# Design review: a minibinder for a bacterial nucleotidyltransferase domain

The target is a bacterial polymerase beta nucleotidyltransferase domain-containing protein.

Target sequence: MRYGITVEALDSIIKTIRRQDKVKKLILFGSRAKNNFRKGSDIDIAIIADELSLSELNQIRVDLSELLLPYKVDVIDYSTISNKDIIEHINKVGVTIE

Starting binder sequence: SAIDFDENGNQISERQLSGIGERVRAAIEAAGYSAQNVRDGFARQARVGASDLSVEEKRQLGLEFFANLRDNLSVAYGFPDAEISELLRPR

Here is the predicted structure of the unmutated complex.
Amino acid sequence: MRYGITVEALDSIIKTIRRQDKVKKLILFGSRAKNNFRKGSDIDIAIIADELSLSELNQIRVDLSELLLPYKVDVIDYSTISNKDIIEHINKVGVTIE
Amino acid sequence: SAIDFDENGNQISERQLSGIGERVRAAIEAAGYSAQNVRDGFARQARVGASDLSVEEKRQLGLEFFANLRDNLSVAYGFPDAEISELLRPR
């Protein structure tokens, strides 16, 4: 178990996101990366990918929701982040998980 | 006009489906988890029931939804099977 997530759940999350062949790297951030979370806290993941479309990103979100996990898995395309504080947070506390 | 099914493939009313959803949501939140994915899942099932799909297609999608839901309530949320059966029982 890492970040309050079972190995099986984390593997399912990674495999689901990687259904998109364009995905290169997954970075965990937010409360789970800071070890400041509750049992039902969101899982925040930044996706590094080659030109991921909004439609492709939304399909990832749907697929993750269908796993029916006890927490929301929030995904964001790293290349589209304009908020400097979010970028700095990811760079400071982010943990590469694939 | 909506046609919904329970985990055993028996036809249930729209109100019964909503009731199951509310009991499951309440149990998840009482356990300290987020109910958002499950709430969204029940909303999707309600849309299936109200759709133009055939009765048999609706039954199969309902069976698939509830099988996945039961598995997750047991493995990911840690509910005992007897409690899950009571939560999913149509009323």

Every structure here, and every gain, loss or lack of change, is a computational estimate rather than a measurement.

## 1. Positions 37 and 77

Changing the binder from N to T at position 37 and Y to S at position 77 is predicted to improve binding greatly. T37 stays against target S65 and L68 but gives up hydrogen bonds to the backbone of L69 and Y71. S77 only grazes target P70, whereas the tyrosine covered L68 to P70 and bonded to the backbone there.

Binder R44 loses its bond to target S65, but binder V38 and F65 now meet target L68, and binder S34 meets target G40. The smaller side chains may let the helices settle closer. This mutant becomes the working design.

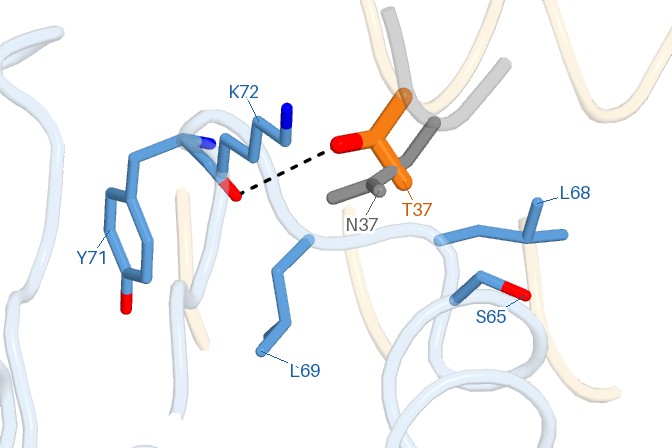
N to T at position 37, with the old side chain gray, the new one orange, and target S65, L68, L69, Y71 and K72 blue. In every panel, a dashed line is a polar contact in that particular model; only those that persist from model to model count as bonds in the text.

## 2. Position 28

I to K at position 28 is predicted to destabilize the complex severely. The isoleucine, in the binder's first helix, has only marginal contact with target P70, and the mutant cannot be placed reliably. So slight a contact hardly explains the loss; lysine may instead disturb the binder's own hydrophobic packing. I28 stays.

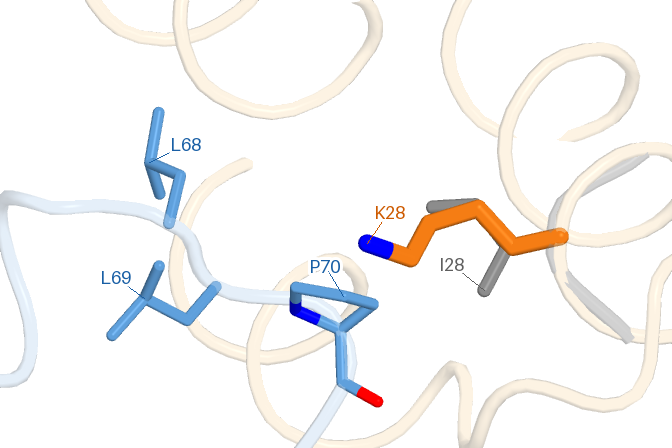
I to K at position 28, overlaid on the earlier pose near target L68, L69 and P70.

## 3. Positions 34 and 75

Together, S to V at position 34 and V to E at position 75 are predicted to impair binding sharply. Both keep their target partners, G40 and P70 for V34, and T6 and E8 for E75. Binder T37 gains a hydrogen bond to the backbone of target L69, while binder G32 loses its own to target G40. A branched valine may strain the loop, and glutamate may be repelled by target E8. Neither is kept.

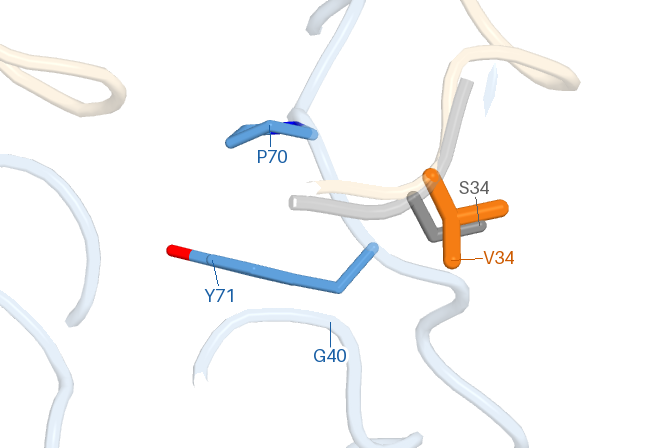
S to V at position 34, beside target G40, P70 and Y71.

## 4. Positions 37 and 64

The pairing of T to V at position 37 with E to R at position 64 is predicted to stabilize the complex. V37 retains target S65 and L68 and adds K72. R64 forms a salt bridge with target E66, where the glutamate had no steady partner. Binder N72 also leaves target L68 to bond with the backbone of L67.

A more hydrophobic surface beside leucine and a complementary charge are both plausible benefits, though their shares cannot be separated. Both substitutions enter the working design.

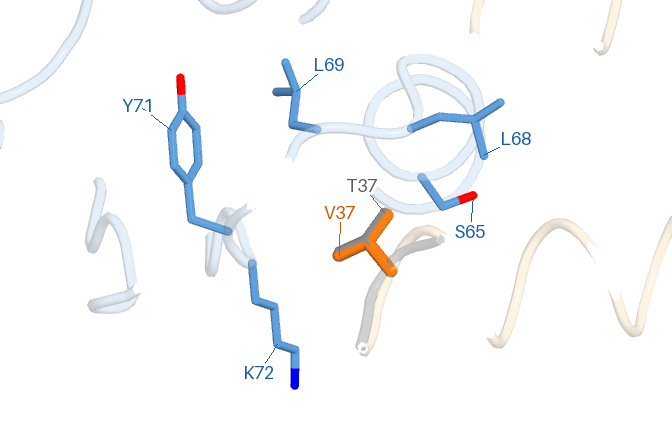
T to V at position 37, among target S65, L68, L69, Y71 and K72.

## 5. Positions 31 and 32

With A to V at position 31 and G to N at position 32, the complex is predicted to be strongly destabilized. Binder A31 and G32 use their backbones to hydrogen-bond with target K39 and G40, respectively, and the mutant has no dependable placement. Larger residues may distort this turn out of the first helix. The working design is unchanged.

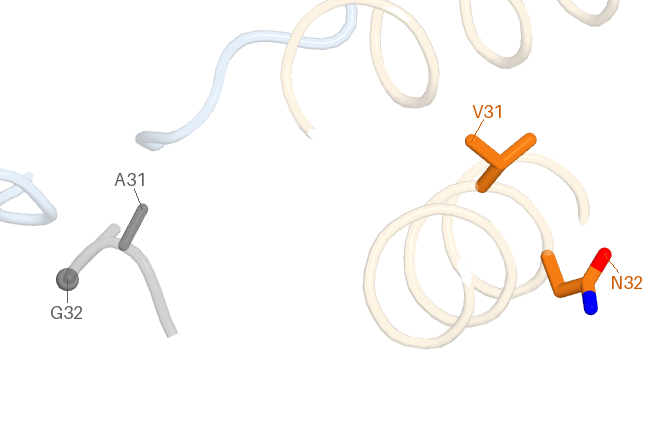
A to V at position 31 and G to N at position 32, overlaid on the earlier pose, with no target residue close enough to draw.

## 6. Position 34

S to Y at position 34 is predicted to impair binding greatly. The serine lies against target G40 and shares a backbone hydrogen bond with P70. Tyrosine instead bonds to the backbone of target L68 and rests on L69 and P70.

The binder shifts, gaining contacts with target E66, L67 and K72, while its residues 31 to 33 lose their hold on target K39 and G40. The ring seems too large for the original arrangement, and S34 is retained.

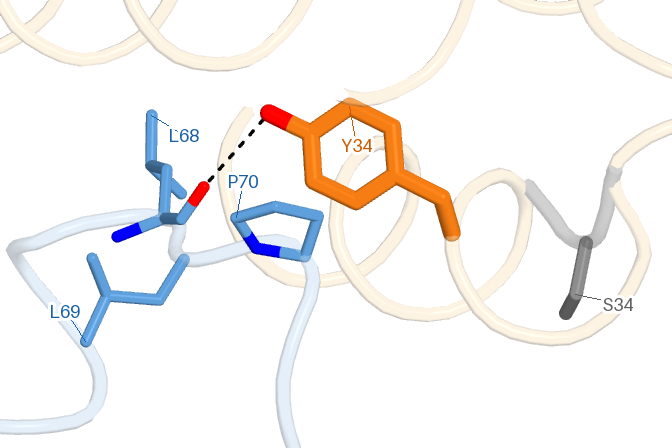
S to Y at position 34 near target L68, L69 and P70, with the old binder overlaid on the new pose.

## 7. Positions 37 and 77

A large destabilization is predicted for V to T at position 37 combined with S to Y at position 77. V37 touches target S65, L68 and K72, and S77 skims P70; the mutant's contacts are uncertain. Because T37 served in an earlier working design, suspicion falls more on the bulky tyrosine, though it is not tested alone. Neither reversal is adopted.

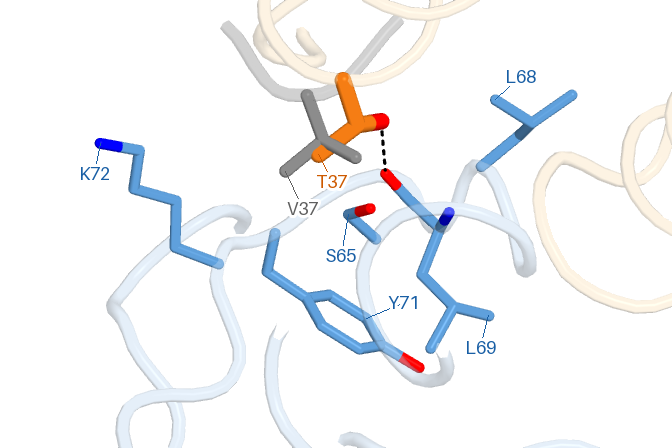
V to T at position 37, with target S65, L68, L69, Y71 and K72.

## 8. Positions 65 and 76

The mutant carrying F to I at position 65 and A to E at position 76 is predicted to bind far more weakly. F65 normally meets target L68 and A76 meets P70, but no trustworthy arrangement emerges after the change. Isoleucine may lack the ring's reach, and glutamate would bring a charge against a nonpolar surface. Both are set aside.

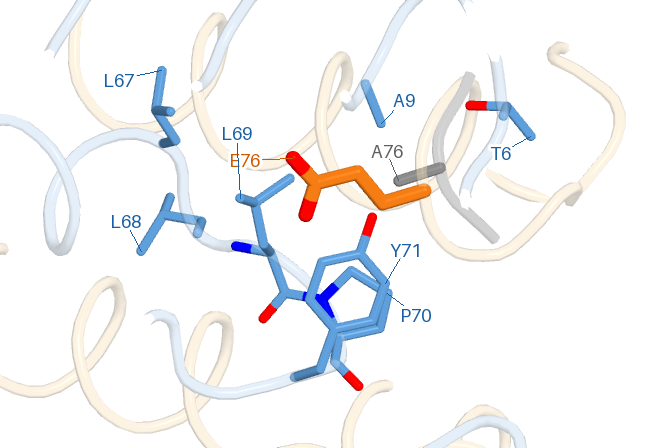
A to E at position 76, overlaid on the earlier pose beside target T6, A9 and L67 to Y71.

## 9. Position 72

N to A at position 72 is predicted to improve binding. Alanine keeps the contact with target L69 and gives up the asparagine's hydrogen bond to the backbone of L67. That bond may not have repaid the cost of stripping water from an amide among leucines. A72 joins the working design.

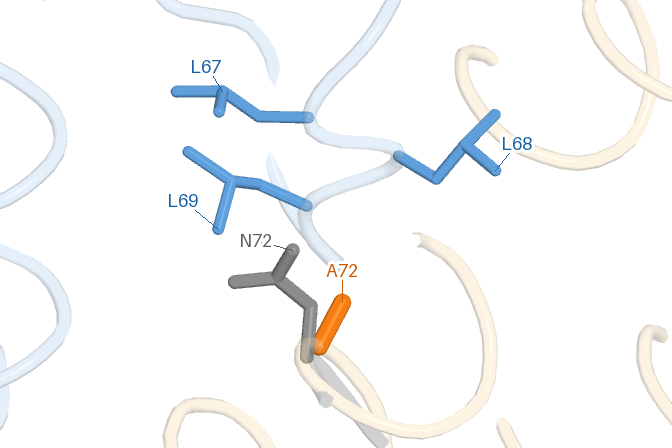
N to A at position 72, facing target L67, L68 and L69.

## 10. Positions 34 and 65

Combining S to A at position 34 with F to A at position 65 is predicted to destabilize the complex greatly. S34 engages target G40 and P70, F65 engages L68, and the mutant's position on the target is unresolved. Losing the ring probably leaves a hydrophobic gap, while losing the hydroxyl may loosen the binder's loop. The working design stands.

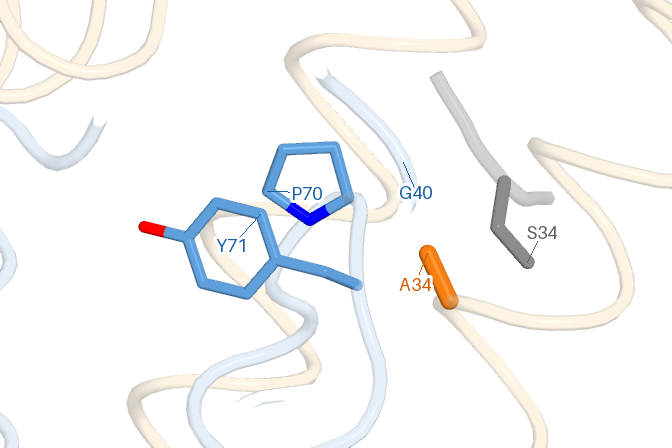
S to A at position 34, overlaid on the earlier pose by target G40, P70 and Y71.

## 11. Positions 34 and 76

Binding is predicted to be impaired by S to V at position 34 together with A to Y at position 76. V34 preserves the serine's contacts. Y76 leaves target P70 for E8, A9 and L69, and hydrogen-bonds to S12. Binder V75 loses its backbone bond to target T6, and binder A72 moves from target L69 to L68. The ring may displace the third helix, although valine could also bear the blame. Neither is carried forward.

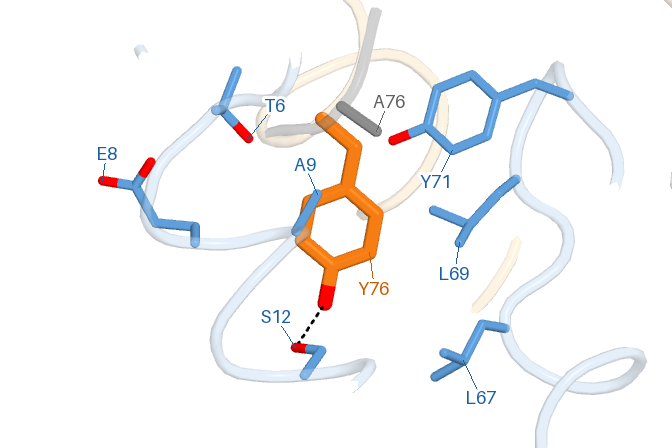
A to Y at position 76, with nearby target residues including T6, E8, A9, S12 and L69.

## 12. Position 72

A to L at position 72 is predicted to destabilize the complex severely. Alanine sits against target L69, whereas the leucine mutant finds no convincing fit. Since alanine also outperforms asparagine, small size appears to matter more here than hydrophobicity alone. A72 remains.

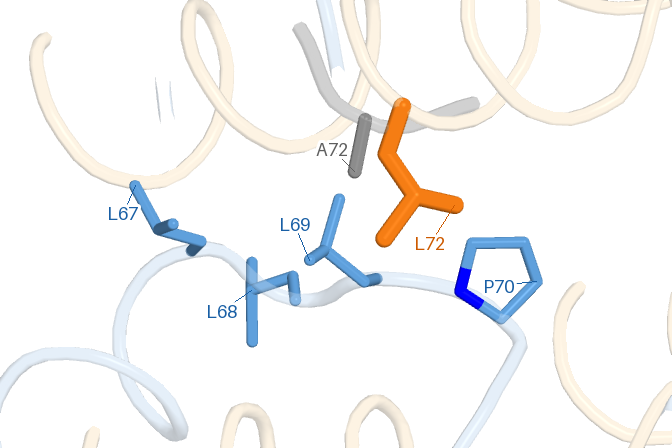
A to L at position 72, beside target L67, L68, L69 and P70.

## 13. Positions 28 and 75

I to V at position 28 and V to L at position 75 are predicted to leave binding essentially unchanged. V28 still brushes target P70, and L75 keeps both the backbone bond to target T6 and the contact with E8. Target L68 gains binder A72 as a neighbor and loses binder V38. These conservative hydrophobic substitutions seem tolerated, but are not adopted.

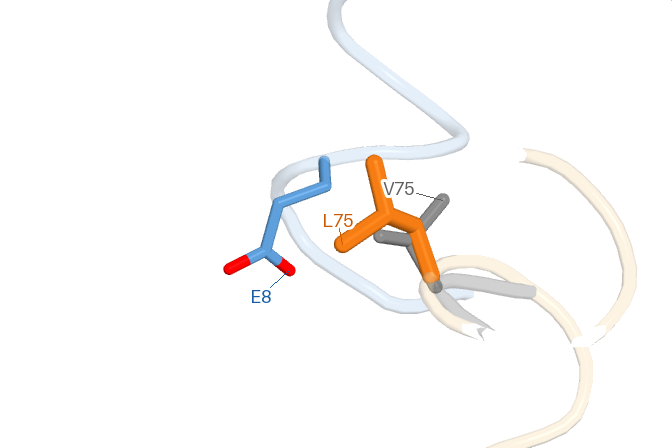
V to L at position 75, next to target E8.

## 14. Positions 44 and 76

A strong impairment of binding is predicted for R to M at position 44 with A to S at position 76. The arginine lightly touches target S65, E66 and L68, while methionine has no consistent partner. S76 still meets target P70, and binder A72 slips from target L69 to L68.

These small changes do not readily explain the loss. Removing a positive charge near target E66 or placing a hydroxyl against proline might contribute. The working design keeps R44 and A76.

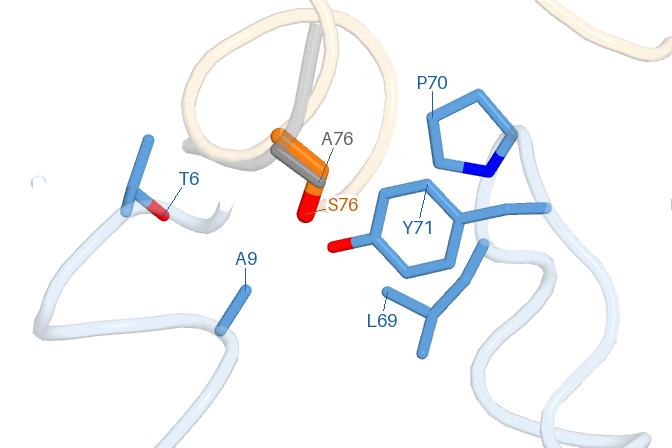
A to S at position 76, among target T6, A9, L69, P70 and Y71.

## 15. Positions 17 and 76

L to F at position 17 plus A to F at position 76 is predicted to destabilize the complex sharply. L17 has no regular target contact, A76 rests on target P70, and the mutant cannot be positioned with confidence. A ring at 76 may crowd the interface, while one at 17 could disturb the binder's fold. Both are dropped.

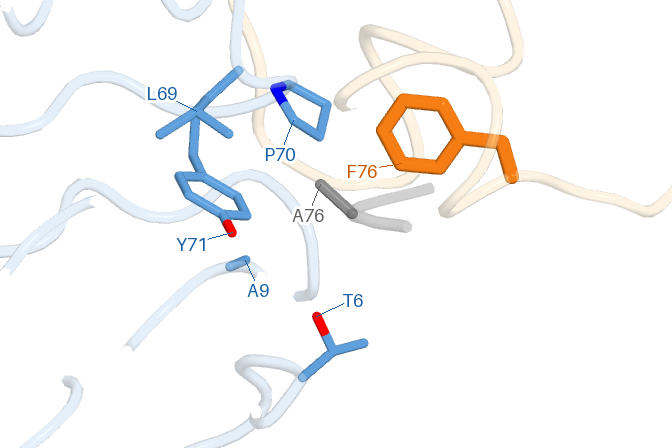
A to F at position 76, overlaid on the earlier pose near target T6, A9 and L69 to Y71.

## 16. Positions 34 and 68

Introducing S to L at position 34 and N to K at position 68 is predicted to impair binding severely. S34 bonds through its backbone to target P70, and N68 bonds to the backbone of target E66. The mutant's modelled arrangement is too uncertain to read. Leucine may crowd the loop, and lysine may be too long to replace the amide's bond. Neither is retained.

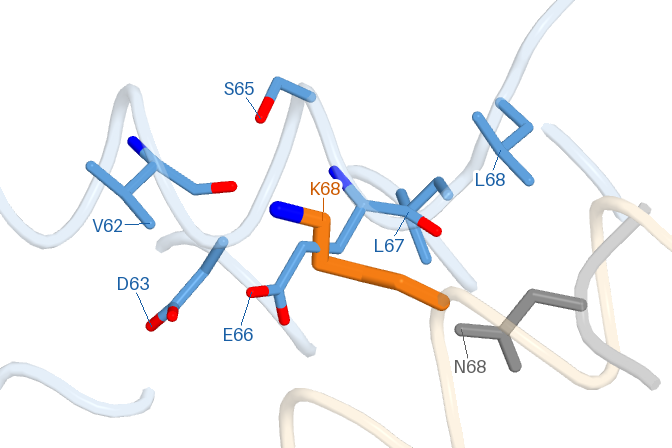
N to K at position 68, overlaid on the earlier pose beside target V62, D63 and S65 to L68.

## 17. Positions 33 and 77

The complex is predicted to be greatly destabilized by Y to E at position 33 with S to Y at position 77. E33 stays against target K39 and forms a salt bridge with it, but lacks the ring's contacts with P70 and Y71. Y77 leans on target P70. Binder A31 and G32 lose their bonds to target K39 and G40, and binder S34 loses contact with that glycine. The new salt bridge apparently cannot make up for a loosened loop, and the working design stays as it is.

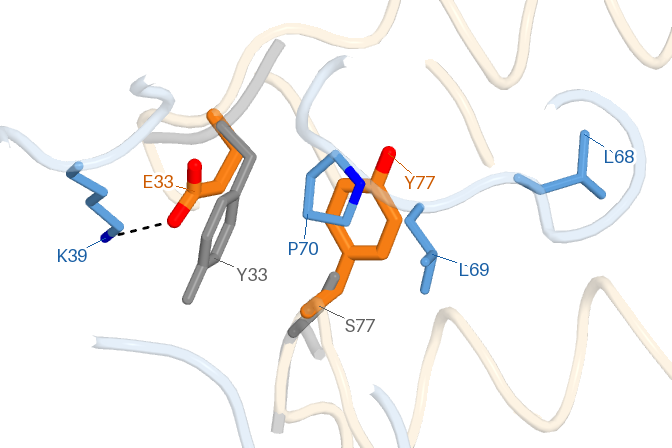
Y to E at position 33 and S to Y at position 77 near target K39 and L68 to P70, with the old binder overlaid on the new pose.

## The best design

The best design overall is mutant 9, which is predicted to bind far better than the start and has a confidently modelled interface. It carries N to V at position 37, E to R at position 64, N to A at position 72 and Y to S at position 77.

Final binder sequence: SAIDFDENGNQISERQLSGIGERVRAAIEAAGYSAQVVRDGFARQARVGASDLSVEEKRQLGLRFFANLRDALSVASGFPDAEISELLRPR

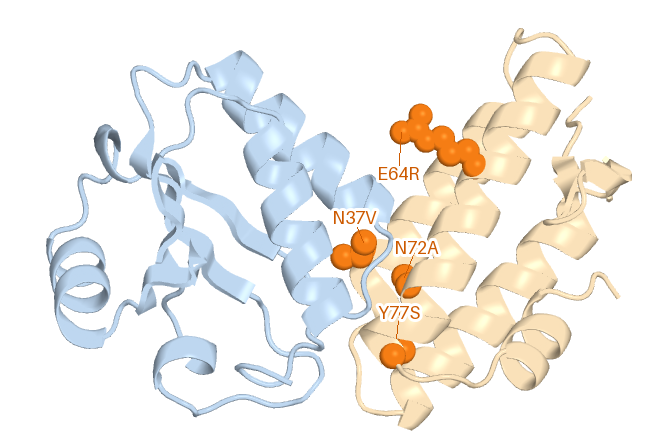
The final complex, with the target pale blue, the binder pale orange and side chains that differ from the start as orange spheres.

## What this target wants from a binder

The predictions favor a close, largely nonpolar fit around the target's L68, L69 and P70. Binder V37, V38, F65 and L69 surround target L68, binder A72 meets target L69, and binder Y33 and A76 flank target P70. Small residues are preferred along the third helix: alanine at 72 and, on the evidence of paired substitutions only, alanine at 76 and serine at 77.

They also favor keeping binder A31, G32, Y33 and S34, a stretch whose backbone bonds to target K39, G40 and P70. Every mutant that replaces S34 fares worse. At the edges, the favored design offers target E66 a positive charge from binder R64 and a hydrogen bond from binder N68, with binder R44 nearby. Aliphatic side chains suit binder positions 28 and 75.

The predictions argue against lysine at binder position 28 and bulk at 34 or 72. Less certainly, they disfavor rings at 76 or 77, glutamate at 33, 75 or 76, and loss of the ring at 65. An added hydrogen bond or salt bridge is not expected to help if it comes at the cost of the close fit against the target's loops.